The target is a thioredoxin family protein from Campylobacterota.

Target sequence: MLLLLFELEGFTIENSYNTAQYKALKSNKILLVFLTKKGCSACNKALMKMINSKRLTSLIEKNAVFVLVYRNQEESFPIEMLYTTQYPTLFFLDREELFTCKALRGNINITKTMDCLHP

Starting antibody Fv, numbered sequentially along each of its VH and VL chains: VH: QVQLLESGGGLVQPGGSLRLSCAASGFTISSYSVSWVRQAPGKGLEWVSGIVRVIDVAYYADSVKGRFTISRDNSKNTLYLQMNSLRAEDTAVYYCARAPGPVDLPGSLLYWGQGTLVTVSS VL: QSVLTQPPSASGTPGQRVTISCSGSSSKMVDVPVSWYQQLPGTAPKLLIYKDDERPSGVPDRFSGSKSGTSASLAISGLQSEDEADYYCSAIDFDQNTAVFGGGTKLTVL

Backbone model:
């Protein structure tokens, strides 16, 4: 019992675009796509900064489904719609996969990310 | 119950190598961020290395970069620390430790083993 | 490299409130979650506080954490003799993607 209570903290990060999109559609939440690539030190730094923000992760848990997508991953995702030449890029989609906010690139600003997570 | 058990410590000469093991039970080793932390006799805690689970990337303290390698064997549910080119200042009790939740970074460590002593001496 | 500075010692009498500080270099401390550990002699460290002010299950609420500016604090209210231990803060250094520990504070209960 005590272990279960302790382990129920924080938000989750999806590792499948298709699963995340289905969850966002079902719950009518924002689909928050963190597009990264393997070996990207700046991407890893940005992601860890987001994970450590209590305010941001609370807002993501409430209003979004957060998914981590690698450019060259085996699972297909809409690469032409989610096009970028800068990594990382953070995309904001509604349940119909339409953009709801301008994508954020590079050194992801936490405040701007939170501004985009209000329905 | 979550448990971590370190093994593989011992006496080794400077320049030698040693591999530490940390057997995990009560959780899957690949589902959490994990760290190695050491404590030299009479000294404070020093973070040595960790794996950030969400990106599966290993990081190292400057004092051990190029000499130590952290790894996991998921089939044995075990974390390892390969230590090469050992120096006297590597003498310490080595702990393995696990982050609280699956998305947490390896700097917050909830579950700890009891430690294994490494002595590097001529 | 980031350095976390703690006083080397602290003391109090049973029933008192004691605080232990942890200071980092300037603005980076504001953005970084801080953890606190208790280490009793001959034992592994025990996590008391993480994410600045959250207590894991089983940690008494007389232990509390806070952060203001470039400094974090661990407060122990209702001090007990069994609180005599070493206390460490820790944080992530995002420039190096490593964790760092403070030098530790030896708490003596008089």
């Amino acid at each position: 019992m005590l272990l279960l209570l302790f382990e129920l903290e924080g938000f989750t990060i999806e590792n499948s675009y298709n699963t995340a999109q289905y969850k966002a559609l079902k719950s009518n939440k924002i689909l928050l796509v963190f597009l990264t690539k393997k070996g990207c030190s700046a991407c890893n730094k940005a992601l860890m900064k987001m994970i450590n923000s209590k305010r941001l992760t609370s807002l993501i848990e409430k209003n979004a489904v957060f998914v981590l997508v690698y450019r060259n991953q085996e699972e297909s995702f809409p690469i032409e719609m989610l096009y970028t030449t800068q990594y990382p890029t953070l995309f904001f989609l509604d349940r119909e996969e339409l953009f709801t906010c301008k994508a954020l690139r590079g050194n992801i600003n936490i405040t701007k990310t939170m501004d985009c997570l209000h329905p | 119950q979550v448990q971590l058990l370190e093994s593989g410590g011992g006496l080794v000469q400077p320049g030698g190598s040693l591999r530490l093991s940390c057997a995990a039970s009560g959780f899957t080793i690949s589902s959490y961020s994990v760290s190695w932390v050491r404590q030299a006799p009479g000294k404070g805690l020093e973070w040595v290395s960790g794996i950030v689970r969400v990106i599966d990337v290993a990081y190292y303290a400057d004092s051990v970069k190029g000499r130590f390698t952290i790894s996991r064997d998921n089939s044995k549910n075990t974390l390892y620390l390969q230590m090469n080119s050992l120096r006297a200042e590597d003498t310490a009790v080595y702990y393995c430790a696990r982050a609280p939740g699956p998305v947490d970074l390896p700097g917050s460590l909830l579950y700890w083993g009891q430690g294994t002593l490494v002595t590097v001496s001529s | 490299q980031s350095v976390l500075t703690q006083p080397p010692s602290a003391s109090g009498t049973p029933g008192q409130r004691v605080t232990i500080s942890c200071s980092g270099s300037s603005s980076k401390m504001v953005d970084v979650p801080v953890s606190w550990y208790q280490q009793l002699p001959g034992t592994a460290p025990k996590l008391l506080i993480y994410k600045d002010d959250e207590r894991p299950s089983g940690v008494p609420d007389r232990f509390s954490g806070s952060k203001s500016g470039t400094s974090a604090s661990l407060a122990i209210s209702g001090l007990q003799s069994e609180d005599e231990a070493d206390y460490y803060c820790s944080a992530i250094d995002f420039d190096q993607n490593t964790a760092v520990f403070g030098g530790g504070t030896k708490l003596t209960v008089l």

All structures and binding outcomes here are computed predictions, not laboratory measurements.

Problem: True or false: VH L105V + VL D95E would boost predicted affinity. VH L105 in CDR-H3 rests against target M48 and I51, while VL D95 in CDR-L3 grazes target K45.

Solution: False; predicted affinity goes down. The valine touches target I51 and N52 but misses M48, the glutamate remains peripheral, and VL F94 leaves target N52. Valine's shorter reach may be responsible, though neither swap is tested alone.

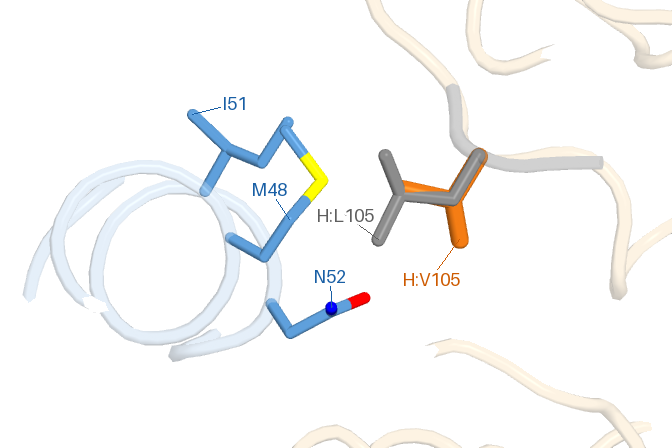
VH L105V beside target M48, I51 and N52, with the old side chain gray, the new one orange and target residues blue. Only one of the repeated predictions is pictured each time, with dashes for its possible hydrogen bonds; the description keeps to bonds found in a majority of the models.

Problem: Tell me if VH I55L compromises modelled binding. This CDR-H2 isoleucine lies against target N44.

Solution: Yes, modelled binding is severely compromised, and the mutant cannot be placed reliably. Leucine is the same size but branches farther from the backbone, so shape probably matters here.

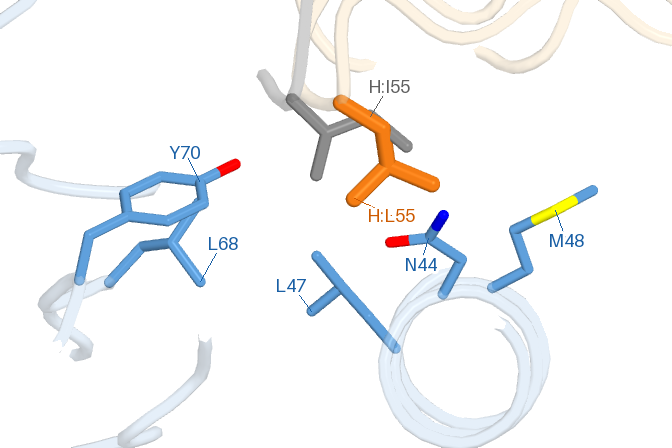
VH I55L with target N44, L47, M48, L68 and Y70.

Problem: Does VH Y59W make the predicted association less stable? The tyrosine, in CDR-H2, contacts target M48.

Solution: Yes, the predicted association becomes less stable. Tryptophan finds no lasting contact and the binder shifts, parting VL F94 from target N52 and VL N97 from target M48. The larger ring probably fits poorly.

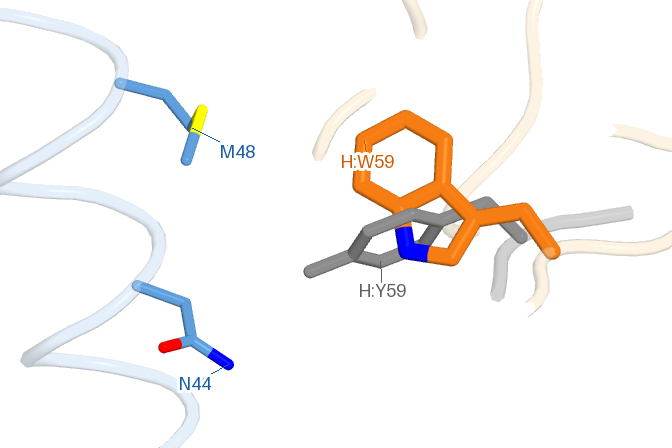
VH Y59W near target N44 and M48.

Problem: True or false: the VL N97P mutant is predicted to bind less tightly than the running best, still the starting design. This CDR-L3 asparagine touches target M48.

Solution: False; it is predicted to bind far more tightly and becomes the running best. Proline keeps that contact, and VL D31 gains a backbone-to-backbone hydrogen bond with target K54. By restricting the backbone, proline may hold the loop in a favorable shape.

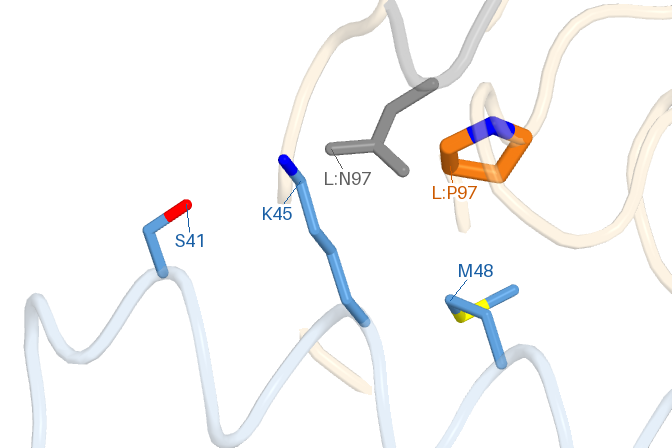
VL N97P with target S41, K45 and M48.

Problem: Assess whether VH V52L + VL D95W damages computed binding. VH V52 in CDR-H2 meets target M48, and VL D95 skims target K45 and K49.

Solution: It does; computed binding suffers greatly. No dependable arrangement emerges, so contacts cannot explain the result. Either enlarged side chain could crowd the interface.

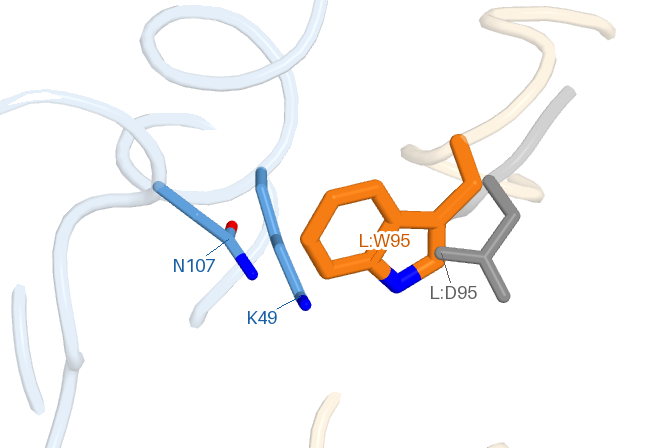
VL D95W laid onto the earlier design's pose, with target K49 and N107.

Problem: True or false: VH V103I + VL I92H would boost predicted affinity. VH V103 in CDR-H3 lies along target loop residues F11, T12 and I13; VL I92 in CDR-L3 contacts target N52.

Solution: False; predicted affinity stays about level, and neither swap is kept. The new isoleucine preserves the loop contacts. Histidine only brushes target N52, but VL V32 now settles against that residue, perhaps compensating.

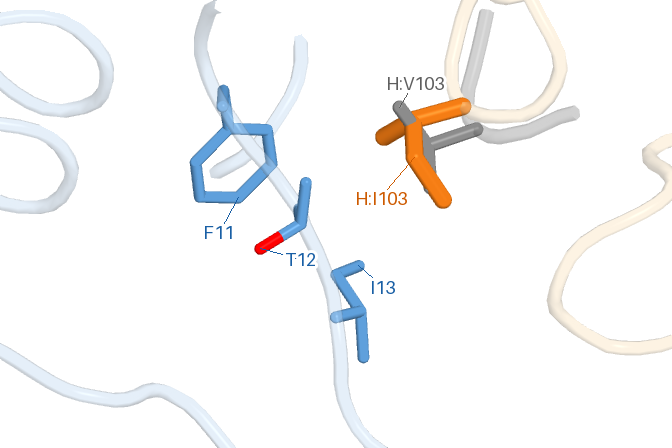
VH V103I beside target F11, T12 and I13.

Problem: Tell me if VL F94L compromises modelled binding. This CDR-L3 phenylalanine leans on target helix residues K49 and N52.

Solution: It doesn't; modelled binding strengthens, and the swap joins the running best. Leucine contacts target M48 and K49, although VL D31 loses its hydrogen bond to target K54 and VL I92 leaves target N52. Hydrophobic contact with the methionine may outweigh those losses.

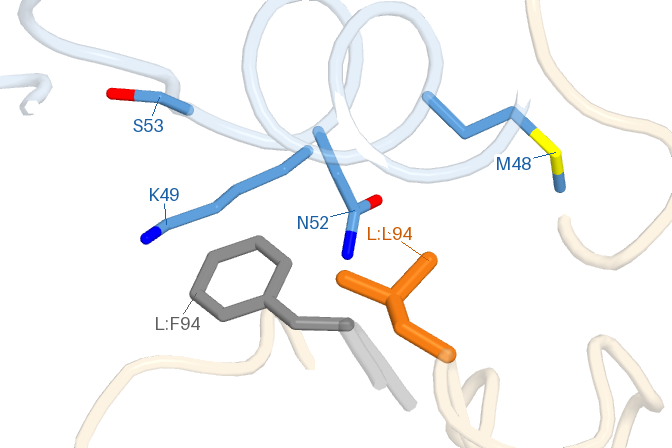
VL F94L with target M48, K49, N52 and S53.

Problem: Does VH I55T + VH L105F make the predicted association less stable? VH I55 touches target N44, while VH L105 now spans target M48, I51 and N52.

Solution: Yes, it is predicted to be far less stable, with no trustworthy placement to inspect. Threonine's smaller, more polar side chain, phenylalanine's bulk, or both could be responsible.

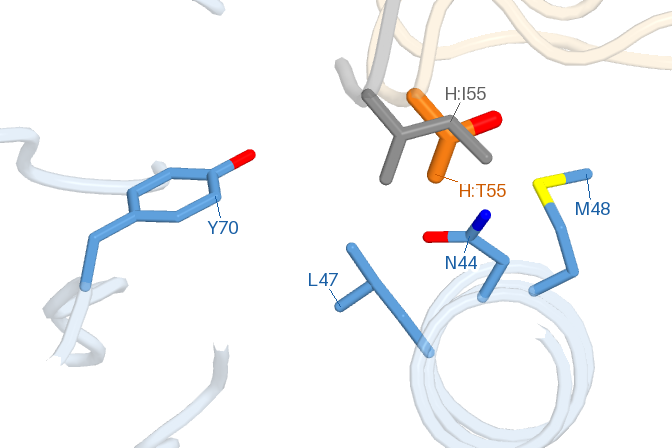
VH I55T with target N44, L47, M48 and Y70.

Problem: True or false: VL V32W + VL D95F is expected to bind less tightly than the running best. VL V32 in CDR-L1 lightly touches target N52, as VL D95 does target K45.

Solution: True, it is expected to bind much less tightly. Tryptophan has no consistent partner, phenylalanine merely grazes target K45, and VL L94 loses target M48. The rings seem to disturb their neighbors while adding little.

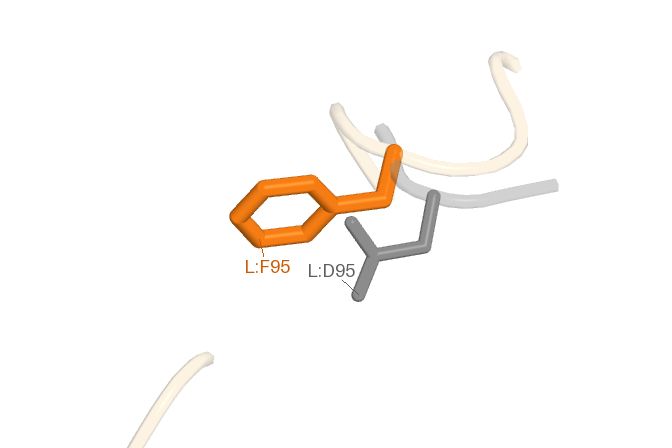
VL D95F, with no target residue close enough to draw.

Problem: Assess whether VH L105T + VL D53Y damages computed binding. VH L105 covers target M48, I51 and N52; VL D53 in CDR-L2 forms a salt bridge with target K54.

Solution: It does; computed binding suffers badly. Both new residues scarcely reach those partners, and VH Y59 leaves target M48. Lost hydrophobic packing and lost charge pairing could each contribute.

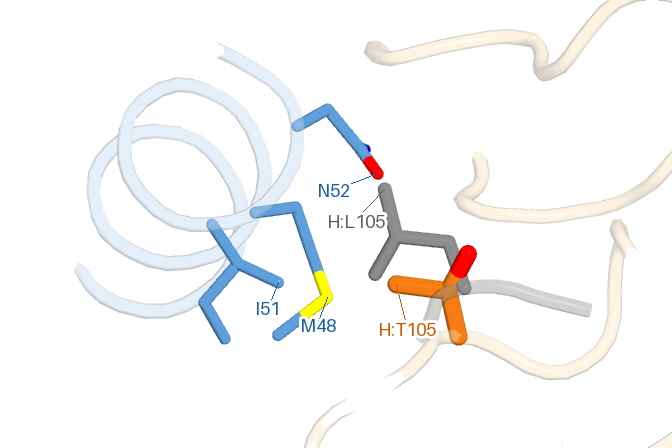
VH L105T beside target M48, I51 and N52.

Problem: True or false: VL D53P + VL L94I would boost predicted affinity. The aspartate pairs with target K54, and the leucine contacts target M48 and K49.

Solution: False; predicted affinity stays roughly level, and the running best stands. Proline gives up the salt bridge, isoleucine adds target N52, and VH V54 loses target I13. The bridge may be dispensable, or the added packing may offset its loss.

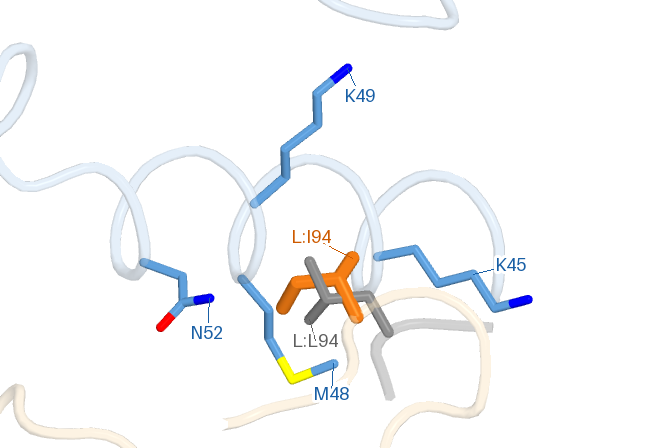
VL L94I with target K45, M48, K49 and N52.

Problem: Tell me if VH I55M, replacing the isoleucine against target N44, compromises modelled binding.

Solution: Yes, modelled binding is heavily compromised. Methionine reaches target L47 and M48 as well as N44, so the contacts don't explain the drop. As with leucine, the missing ingredient may be isoleucine's particular shape.

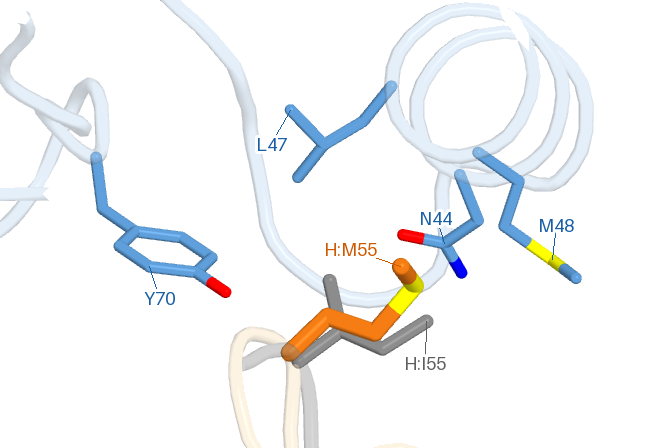
VH I55M near target N44, L47, M48 and Y70.

Problem: Does VH V103T + VL P33S make the predicted association less stable? The valine rests on target F11, T12 and I13, and the proline, in CDR-L1, on target N52.

Solution: No, the predicted association becomes more stable, and both swaps enter the running best. Each retains its packing. Threonine adds a hydrogen bond to the target F11 backbone, while serine's backbone hydrogen-bonds with target N52, including its backbone. VL V30 also gains target R55, and VL D31 target I110. Threonine's hydroxyl and serine's backbone NH, which proline lacks, plausibly help, but their effects cannot be separated.

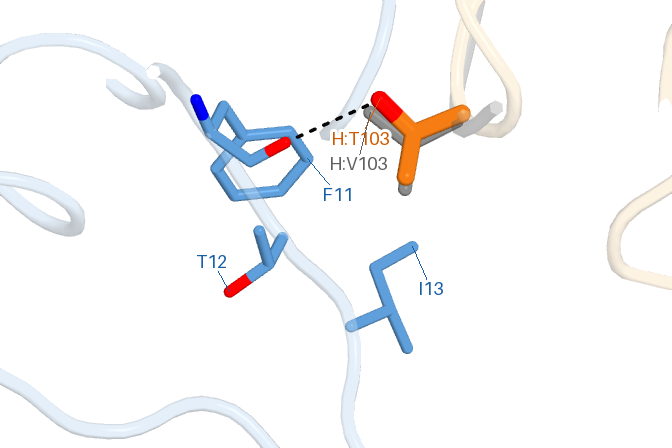
VH V103T beside target F11, T12 and I13.

Problem: True or false: VL D31V is predicted to bind less tightly than the running best. This CDR-L1 aspartate touches target S53 and I110, hydrogen-bonds to that serine and forms a salt bridge with target R55.

Solution: True, it is predicted to bind far less tightly. Valine holds no steady contact, and VH V52, VH L105 and VL V30 lose target M48, N52 and R55, respectively. Aspartate's charge and hydrogen bonding probably anchor this edge.

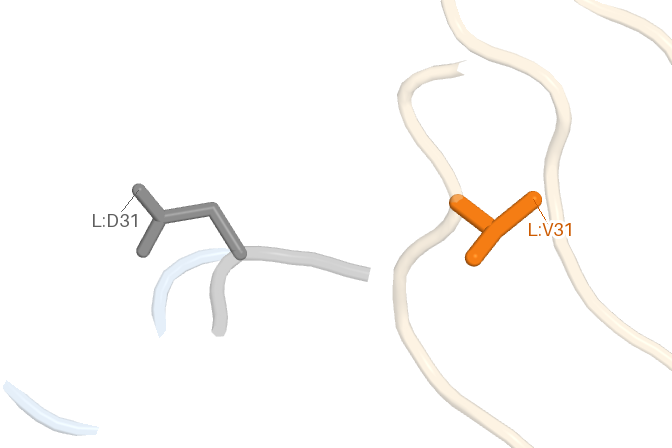
VL D31V, with the old binder laid onto the new pose and no target residue near enough to draw.

Problem: Assess whether VH T103R damages computed binding. The threonine sits against target F11, T12 and I13, hydrogen-bonding to the F11 backbone.

Solution: It does; computed binding suffers sharply. Arginine only brushes target E9, and the binder shifts. Despite new contacts, including VH I55 with target L47, VH L105 loses target M48 and VL D31 loses target I110. Arginine is probably too long for this spot.

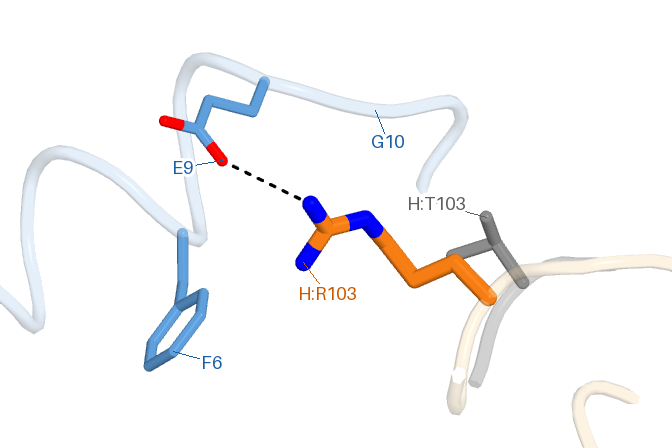
VH T103R with target F6, E9 and G10, the old binder laid onto the new pose.

Problem: True or false: VL P97S would boost predicted affinity. The proline now nestles against target K45 and M48.

Solution: False; predicted affinity goes down steeply. Serine hydrogen-bonds to the target K45 backbone but loses target M48. The binder moves, separating VH T103 from target F11 and bringing VH K65 near the like-charged target K45. This again suggests that proline's rigidity matters.

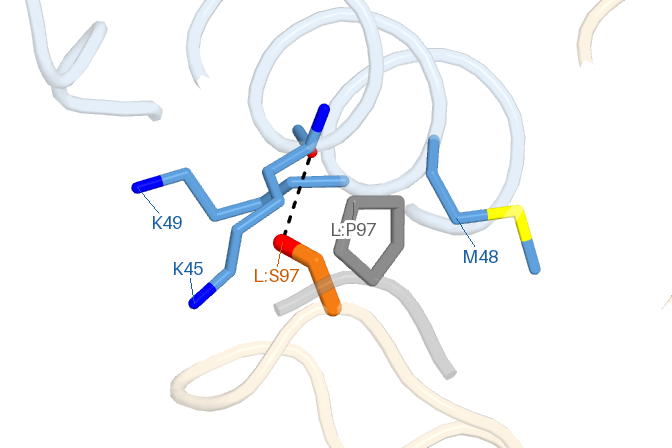
VL P97S with target K45, M48 and K49, the old binder laid onto the new pose.

The overall best carries VH V103T + VL P33S + VL F94L + VL N97P. Its interface is confidently modelled, and it is predicted to bind far better than the start.

Final sequence: VH: QVQLLESGGGLVQPGGSLRLSCAASGFTISSYSVSWVRQAPGKGLEWVSGIVRVIDVAYYADSVKGRFTISRDNSKNTLYLQMNSLRAEDTAVYYCARAPGPTDLPGSLLYWGQGTLVTVSS VL: QSVLTQPPSASGTPGQRVTISCSGSSSKMVDVSVSWYQQLPGTAPKLLIYKDDERPSGVPDRFSGSKSGTSASLAISGLQSEDEADYYCSAIDLDQPTAVFGGGTKLTVL

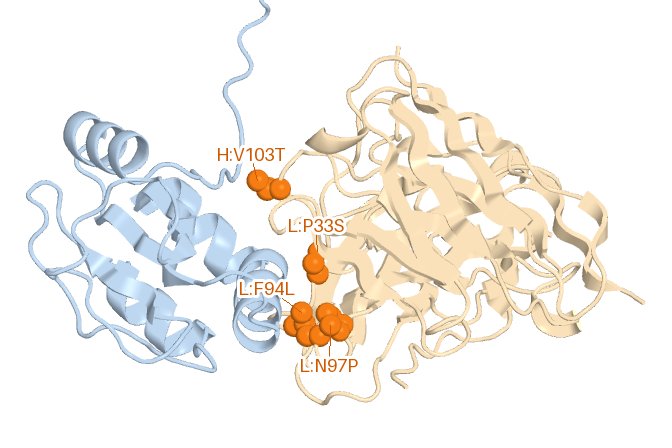
The final complex, with the target pale blue, the binder pale orange and side chains that differ from the start as orange spheres.

The predictions favor a close hydrophobic fit around target M48, supplied by VH V52, VH Y59, VH L105, VL L94 and a rigid VL P97, with isoleucine specifically at VH 55 against target N44. Along the target's F11–I13 loop, they favor a compact, branched residue at VH 103, such as threonine.

From target N52 to R55, they favor polar partners: an available backbone at VL S33 and an acidic VL D31. VL D53 and VL E54 pair with target K54, although the former may be replaceable.

They disfavor arginine at VH 103, tryptophan at VH 59, valine at VL 31 and flexible polar residues at VL 97. On the less certain evidence of paired swaps, they also discourage resizing VH L105 or adding bulk at VH 52, VL 32 or VL 95.